Our target is a DUF1828 domain-containing protein from Companilactobacillus mishanensis. The site combines a loop near its start with neighbouring helices, offering greasy side chains alongside exposed backbone. The binder is a nanobody, numbered sequentially along its chain rather than by an antibody scheme.

Target sequence: MDEPEYLVFPFEIKDFGKIKMRLIRNKGMVTLSDEGKVQMYVKNNDISQSVISHFLEKYKVKQHGKELFVIVPENELKMAKDRLLQAILGILVN

Starting nanobody: QVQLQESGGGLVQAGDSLRLSCAASGRTSSISAMGWFRQAPGKEREFVAASDDDTFYLDSVKGRFTISRNNAKNTVYLQMNSLKPEDTAVYYCVAFPRTGSSGSVPRKPGLYWGQGTQVTVSS

Predicted structure:
């Protein structure tokens, strides 16, 4: 197993920490994942699931269990990063 | 604590430019990055731009908006060019707390917010 690769952003939010995305590369596709951190924050800060669903739909972010993620071809990594970041930031402030 | 003071909003016509400013005061050493969110009537707050060493933008404003900082003045600017009616919103300055210095930040939304400045773009 390769060591985990992360994209780390300089944005910190109280009781959440820095925004980080796990990056997984597989056969020309990349996955960016929050590793379930947003949903853990949501539970502790009374953010409604309707707010989460709104931003997931708006920025085309998928959910499996607590995990929020985007899967795209590797050449779309920059766009995927921006979409997941915007979704996370939107959720955390509403 | 940290206080944020926005300025530069107003009423403009589509195609015009506008420059927002936001000065931070107080315990500014507790800030890691500064930026902007906006909220249109009846909509959720959305991220617009932020800056530390790098810059980050909402896709729909890329190429039209430019964020910049004057670190000596703890001031962030948002230059908004080619404004569209869809850009109409209250623009909020925000400051992201530094890890370990976030104790004074309100629990929700977990970062520092300004009072907002109205930007209205008429067609």
């Amino acid at each position: 197993m390769d060591e985990p690769e992360y994209l780390v952003f300089p944005f910190e939010i109280k009781d959440f920490g820095k925004i980080k995305m796990r990056l997984i590369r597989n056969k020309g596709m990349v996955t960016l994942s929050d590793e379930g951190k947003v949903q853990m924050y949501v539970k502790n800060n009374d953010i409604s699931q309707s707010v989460i669903s709104h931003f997931l739909e708006k920025y085309k972010v998928k959910q499996h269990g607590k995990e929020l993620f985007v899967i795209v071809p590797e050449n779309e990594l920059k766009m995927a990063k921006d979409r997941l970041l915007q979704a996370i930031l939107g959720i955390l402030v509403n | 604590q940290v206080q944020l003071q926005e300025s530069g909003g107003g009423l403009v016509q589509a195609g015009d430019s506008l420059r927002l400013s936001c000065a931070a005061s107080g315990r500014t050493s507790s800030i890691s990055a500064m930026g902007w969110f906006r909220q249109a009537p009846g909509k959720e707050r959305e991220f617009v731009a932020a800056s530390d060493d790098d810059t980050f933008y909402l896709d729909s404003v890329k190429g039209r908006f430019t964020i910049s900082r004057n670190n000596a003045k703890n001031t962030v600017y948002l230059q908004m060019n080619s404004l569209k009616p869809e850009d109409t919103a209250v623009y909020y300055c925000v400051a992201f707390p530094r890890t370990g210095s976030s104790g004074s930040v309100p629990r929700k939304p977990g970062l520092y917010w300004g009072q907002g400045t109205q930007v209205t773009v008429s067609s």

Every structure and binding effect here is a computed prediction, not a measurement. Each round changes the parent, our best nanobody so far.

## Round 1

We begin with D52T/S102W. D52 in CDR2 rests on target P10, and S102 in CDR3 on target K14. The pair is predicted to enhance affinity and becomes the parent. T52 keeps its contact, while W102 hydrogen-bonds to K14 through backbone and spreads over target K14, D15 and G17. The broad ring plausibly helps, though the changes are not separated.

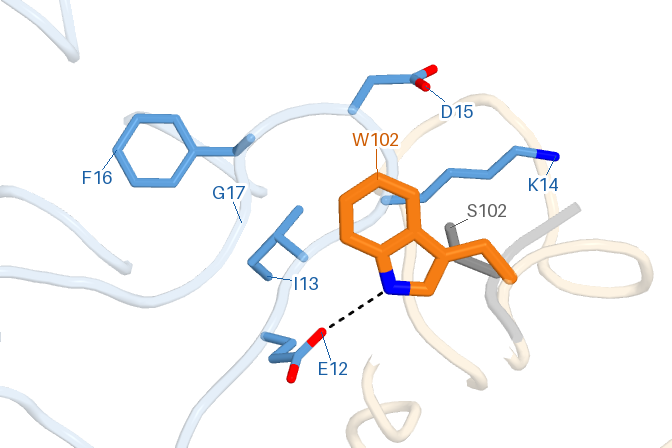
S102W beside target E12 to G17, with the old side chain gray, the new one orange and target residues blue. Only one of the repeated predictions is pictured each time, with dashes for its possible hydrogen bonds; the text counts only contacts that most of the models share.

## Round 2

Next comes A33I/T52S/P106E/L111A. A33, T52 and L111 lie against target F11, P10 and I13 respectively; P106 grazes target K14. The modelled interaction is greatly weakened, so we keep the parent. No reliable bound structure emerges, leaving the cause open.

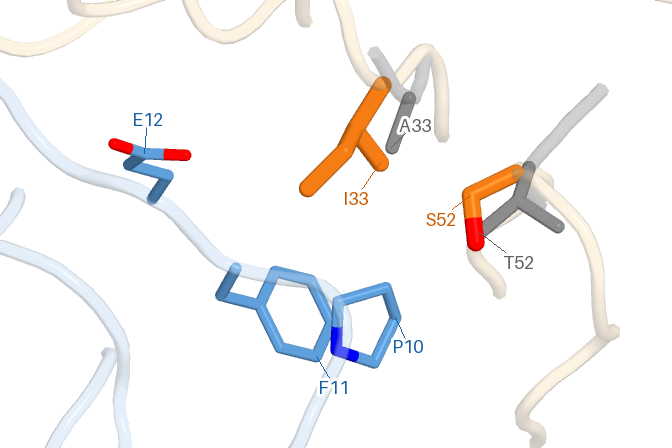
A33I/T52S near target P10, F11 and E12.

## Round 3

Now consider F56N/D59E/F96G/G110E. Both phenylalanines touch target F11, and F96 also meets I13. D59 skims target D82, while G110 bonds backbone to backbone with target K14. Predicted affinity falls sharply, and the binder cannot be placed with confidence. Removing two rings from a hydrophobic patch is a plausible cause.

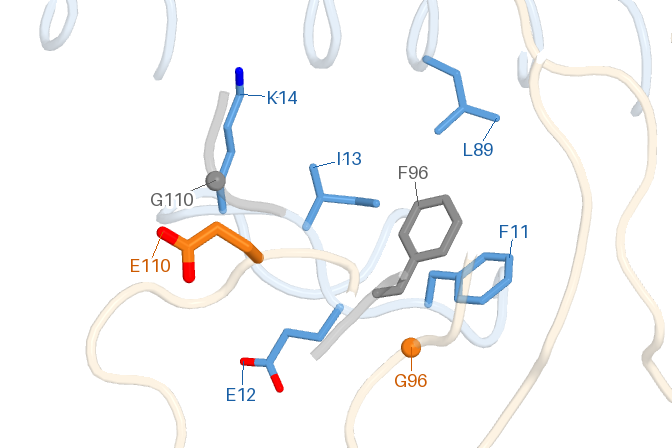
F96G/G110E with target F11 to K14 and L89.

## Round 4

In S32Y/W102Y, CDR1's S32 only brushes target P10, whereas W102 covers target K14, D15 and G17. The variant is predicted to perform far worse than the parent. Y32 gains packing on target P10 and F11 and a bond to P10's backbone, but Y102 finds no lasting contact. Tyrosine may be a poor substitute for the larger ring.

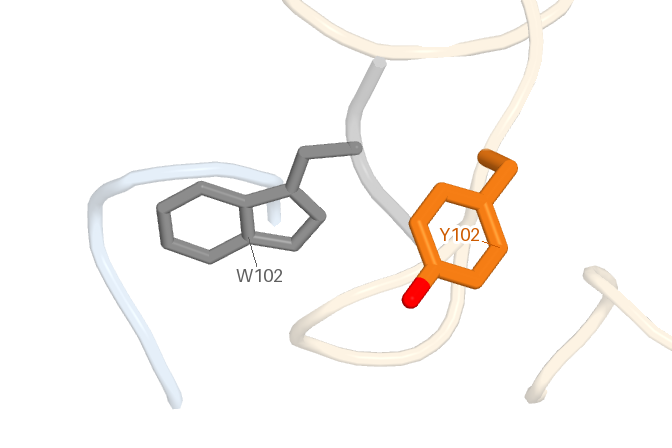
W102Y, with the old binder overlaid on the new pose and no target residue near enough to draw.

## Round 5

P97V replaces a CDR3 proline that sits against target E12. Here the computed binding is much weaker than the parent's, with no trustworthy pose. Proline restricts the backbone, so it may hold this loop in shape.

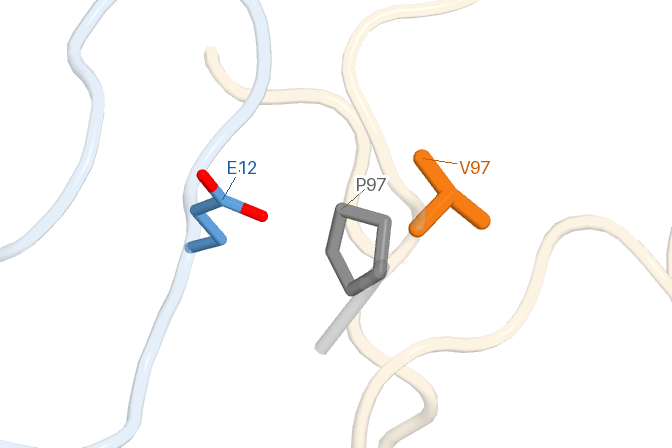
P97V beside target E12.

## Round 6

Take L58A/P97V/S104T. L58 in CDR2 leans on target L85, P97 on target E12, and S104 has no persistent partner. We annotate this set as strongly affinity-reducing in the model. Again the placement is uncertain; P97V alone did that, so we learn little about its companions.

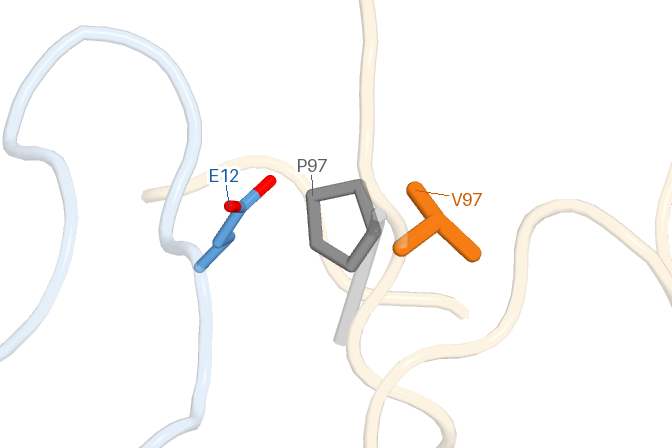
P97V next to target E12.

## Round 7

With T99N/K108T we stay in CDR3. T99 hydrogen-bonds to target E12 through both backbone and side chain; K108 skirts target N45, D46 and I47. The predicted interaction is weakened, and the parent stands. N99 keeps only the backbone bond, and T108 just grazes N45. Losing a hydroxyl suited to E12's carboxylate may explain it.

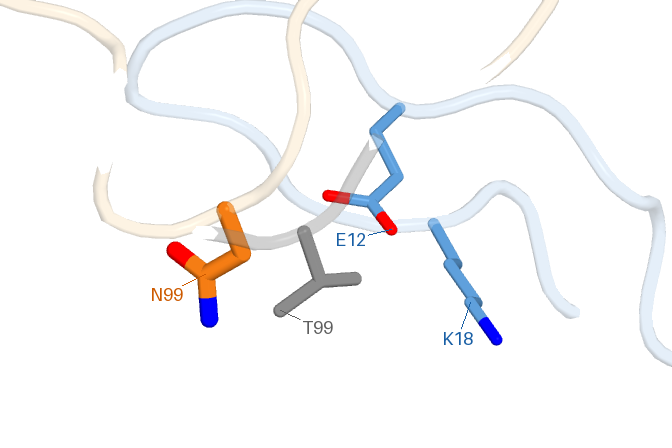
T99N with target E12 and K18.

## Round 8

L58A, by itself, trims the leucine resting on target L85. Predicted affinity rises, and we carry it forward. A58 scarcely reaches target Q86, but neighbouring D59 now hydrogen-bonds to Q86, and T52 meets target F11. The smaller side chain probably lets CDR2 settle closer.

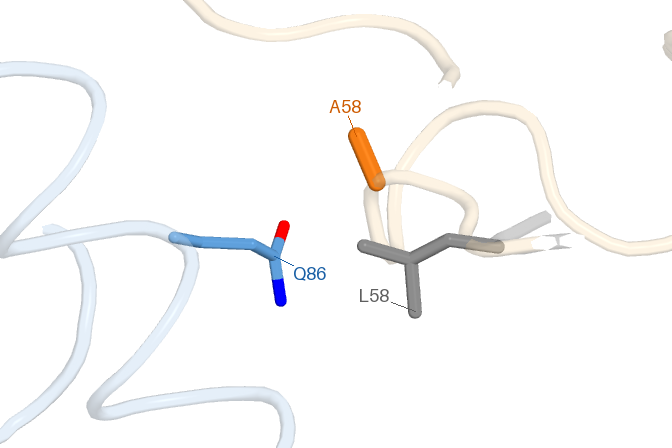
L58A near target Q86, with the old binder overlaid on the new pose.

## Round 9

F56L alters a CDR2 ring that now spans target F9, F11 and L85. This variant fares worse than the parent in the prediction and is dropped. L56 retains only F11, and D59 loses a bond to target Q86. Leucine is hydrophobic too, but apparently lacks the reach to bridge the patch.

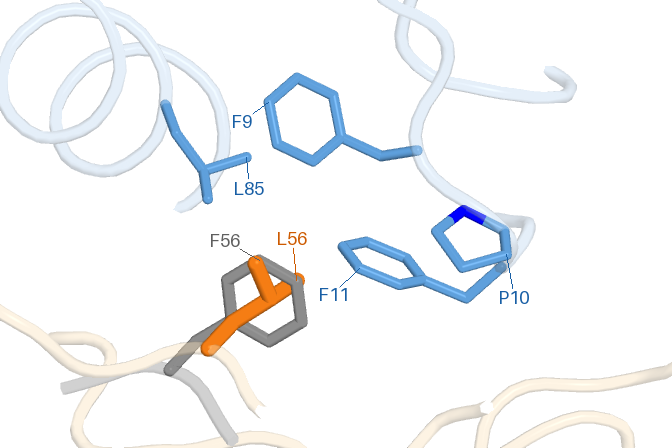
F56L with target F9, P10, F11 and L85.

## Round 10

Now we try F96N/V105D/G110P. F96 contacts target F11 and I13, while V105 and G110 both make backbone bonds to target K14. Modelled binding is far weaker than the parent's. The pose shifts: N96 touches target F11 and bonds to E12's backbone, but both K14 bonds vanish. Proline has no amide hydrogen to donate, which may contribute.

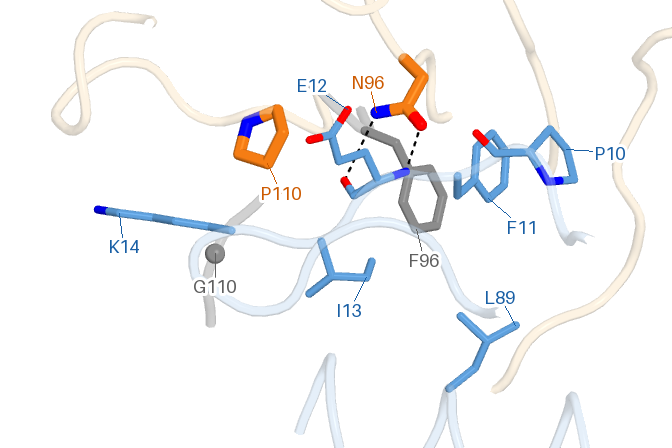
F96N/G110P with target P10 to K14 and L89.

## Round 11

Next is A33I/F56Y/G103D/K108R. A33 lies at the fringe of target P10 and F11, and F56 covers target F9, F11 and L85. G103 grazes target K14, and K108 bonds to the backbone of target N45 and D46. The set is predicted to enhance affinity and becomes our parent.

I33 now presses on P10 and F11, Y56 preserves the ring's contacts, and D103 remains peripheral. R108 lies along target N45 and I47 and bonds to L92's backbone. Fuller packing may be responsible, but no single change can take the credit.

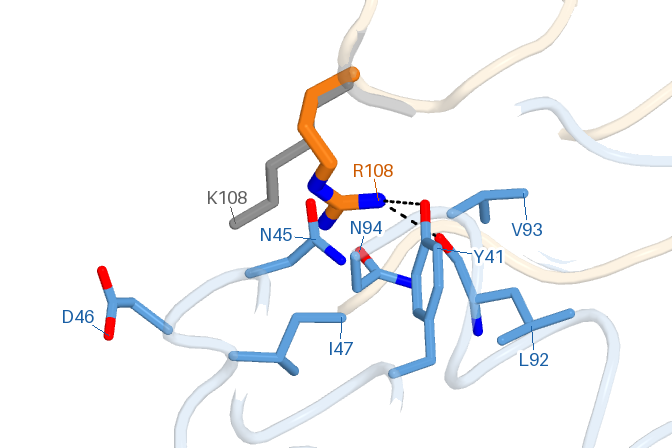
K108R with target Y41, N45 to I47 and L92 to N94.

## Round 12

In Y57R/F96K/G110D/L111I, Y57 and L111 lightly touch target Q86 and V93 respectively. F96 nestles against target F11, I13 and L89, and G110 bonds to target K14's backbone. The computed interaction is severely weakened, with no dependable pose. A lysine charge among those greasy residues is one likely penalty.

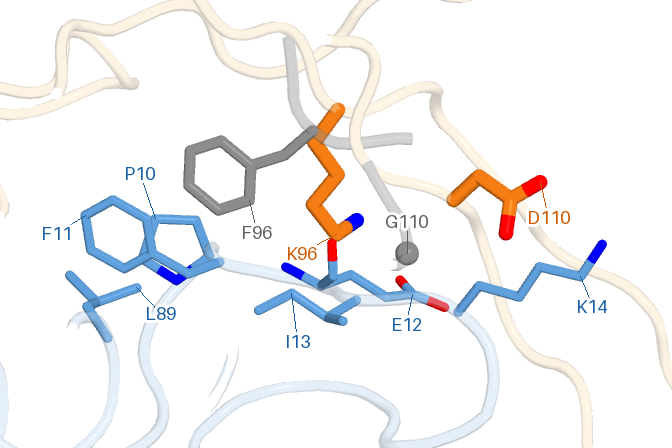
F96K/G110D overlaid on the parent's pose, with target P10 to K14 and L89.

## Round 13

Consider Y56M/T99I/P109E. Y56 spans target F9, F11 and L85, T99 bonds to target E12, and P109 rests on target V93. Expected affinity falls steeply, so the parent stays. M56 keeps all those partners, but I99 loses the side-chain bond and E109 disengages. That points tentatively to the two CDR3 changes.

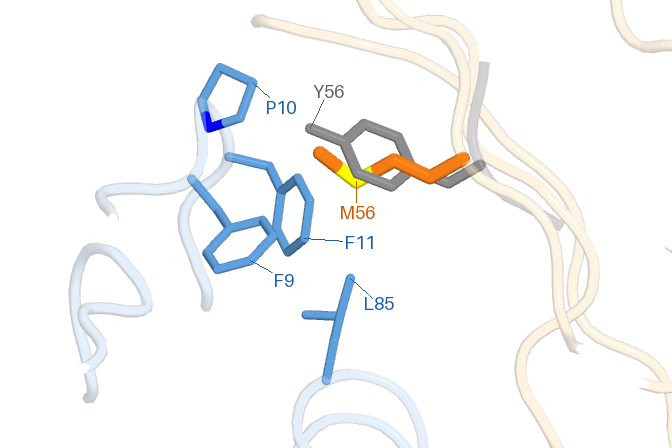
Y56M with target F9, P10, F11 and L85.

## Round 14

We turn to P97V/W102I/R108K. P97 meets target E12; W102 covers target E12, K14, D15 and G17; R108 reaches target N45, I47 and L92. In the model, the variant does much worse than the parent and finds no convincing pose. With P97V present, we cannot judge the other changes.

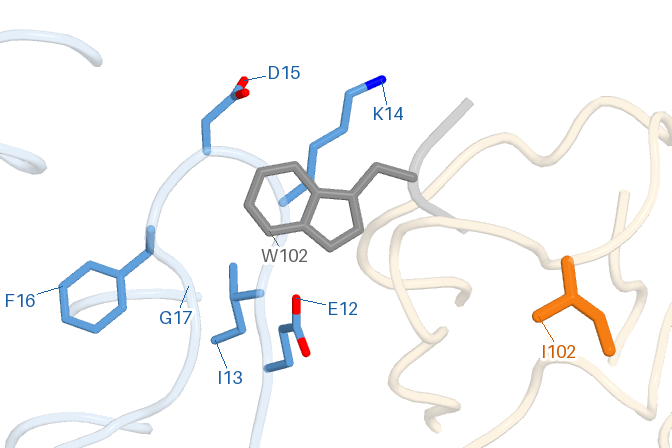
W102I overlaid on the parent's pose, with target E12 to G17.

## Round 15

P97H/R98N/R108T revisits P97 and R108, with those same contacts, and adds R98, which brushes target E12. Binding is predicted to be far weaker than the parent's, and the bound arrangement is unresolved. This fits a need for proline at 97 without isolating it.

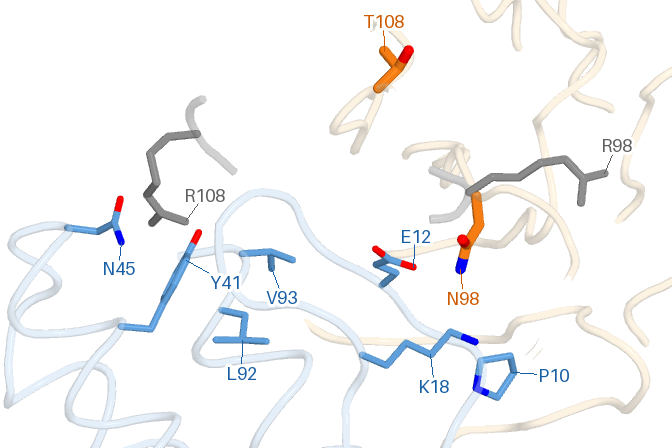
R98N/R108T overlaid on the parent's pose, with target residues including E12, N45 and L92.

## Round 16

In D53E/T99S/P109G, CDR2's D53 has no stable partner, T99 bonds to target E12, and P109 sits on target V93. The predicted effect is affinity-enhancing, and we adopt all three. E53 stays unengaged, S99 keeps a side-chain bond to E12, and G109 bonds to target K14's backbone. W102 also gains target I13. Glycine's flexibility and free amide may let CDR3 fit better.

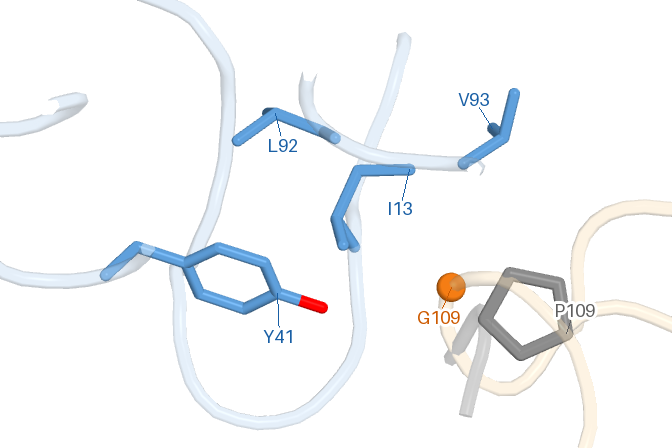
P109G with target I13, Y41, L92 and V93.

## Round 17

Now take S104E/G109Y/G110S. G109 holds the backbone bond to target K14, which S104 and G110 merely skim. The modelled interaction is greatly weakened, so we retain the parent. E104 and Y109 make no lasting contact, S110 makes only glancing ones, and R108 loses its hold on target V93. This stretch may have little room for side chains.

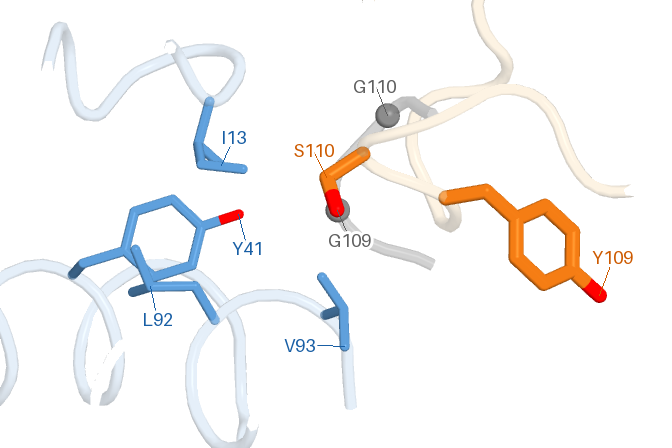
G109Y/G110S with target I13, Y41, L92 and V93, the old binder overlaid on the new pose.

## Round 18

Next comes T52A/W102S/R108K. T52 lies on target P10 and F11, W102 on target E12 to K14, and R108 on target V93, bonding to its backbone. Computed affinity drops sharply, and the parent remains. A52 and K108 keep only faint contacts and S102 none, suggesting that all three are too small.

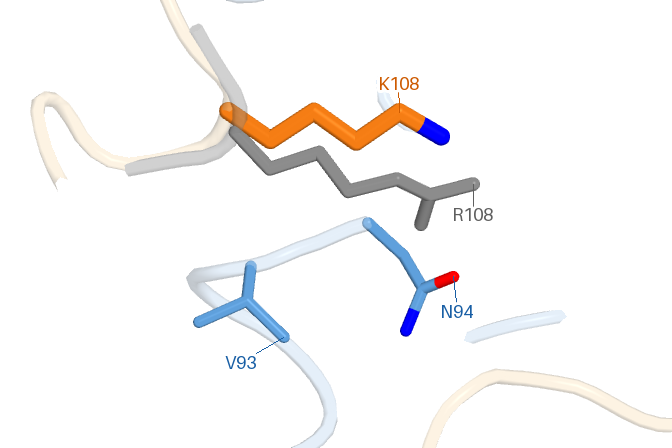
R108K beside target V93 and N94.

## Round 19

W102S alone removes the ring covering target E12, I13 and K14. The variant is predicted to perform far worse than the parent. S102 has no consistent contact, and D103 and G109 lose their backbone bonds to K14. The tryptophan therefore seems to anchor its stretch of CDR3.

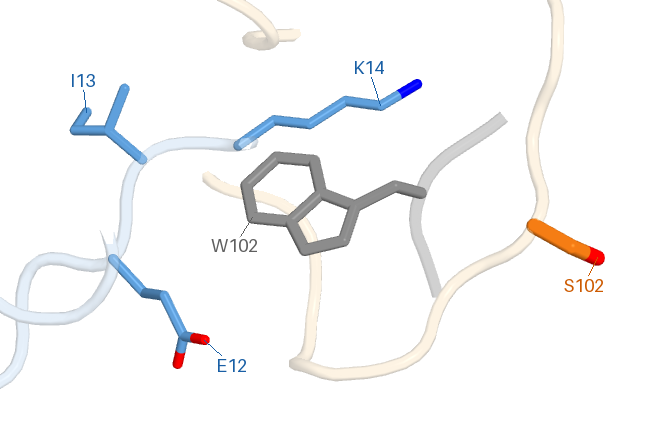
W102S with target E12, I13 and K14.

## What the predictions favor

The best design comes from round 16, with a confidently modelled interface and predicted binding far better than the start's. It carries A33I/D52T/D53E/F56Y/L58A/T99S/S102W/G103D/K108R/P109G.

Final nanobody: QVQLQESGGGLVQAGDSLRLSCAASGRTSSISIMGWFRQAPGKEREFVAASTEDTYYADSVKGRFTISRNNAKNTVYLQMNSLKPEDTAVYYCVAFPRSGSWDSVPRRGGLYWGQGTQVTVSS

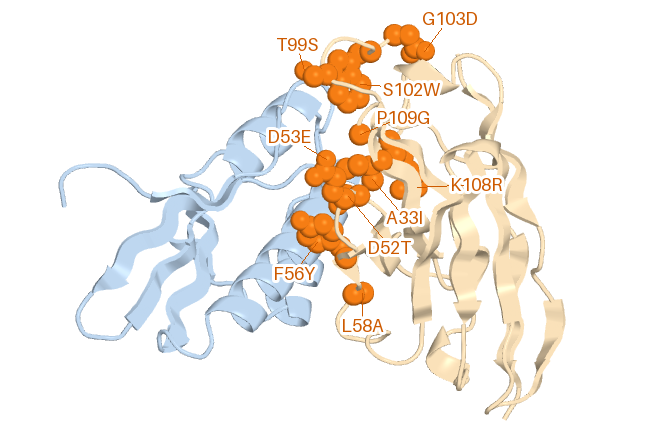
The final complex, with the target pale blue, the binder pale orange and side chains differing from the start as orange spheres.

The predictions favor close hydrophobic packing around target F9 to F11, supplied by binder I33, T52, F96 and an aromatic ring at 56. Along target E12 to K14, they favor tryptophan at 102, proline at 97, a small hydroxyl at 99 and glycines at 109 and 110, although only the first two were tested alone. A small residue at 58 appears to let binder D59 reach target Q86, while R108 holds target V93.

The unchanged framework completes the interface: binder F37, F47 and W113 cover target L89 and V93, while binder E46 and K62 form salt bridges with target K58 and D82. The models argue against replacing P97, shrinking W102, putting leucine at 56 and, less directly, placing polar residues at 96 or bulky ones at 109 and 110.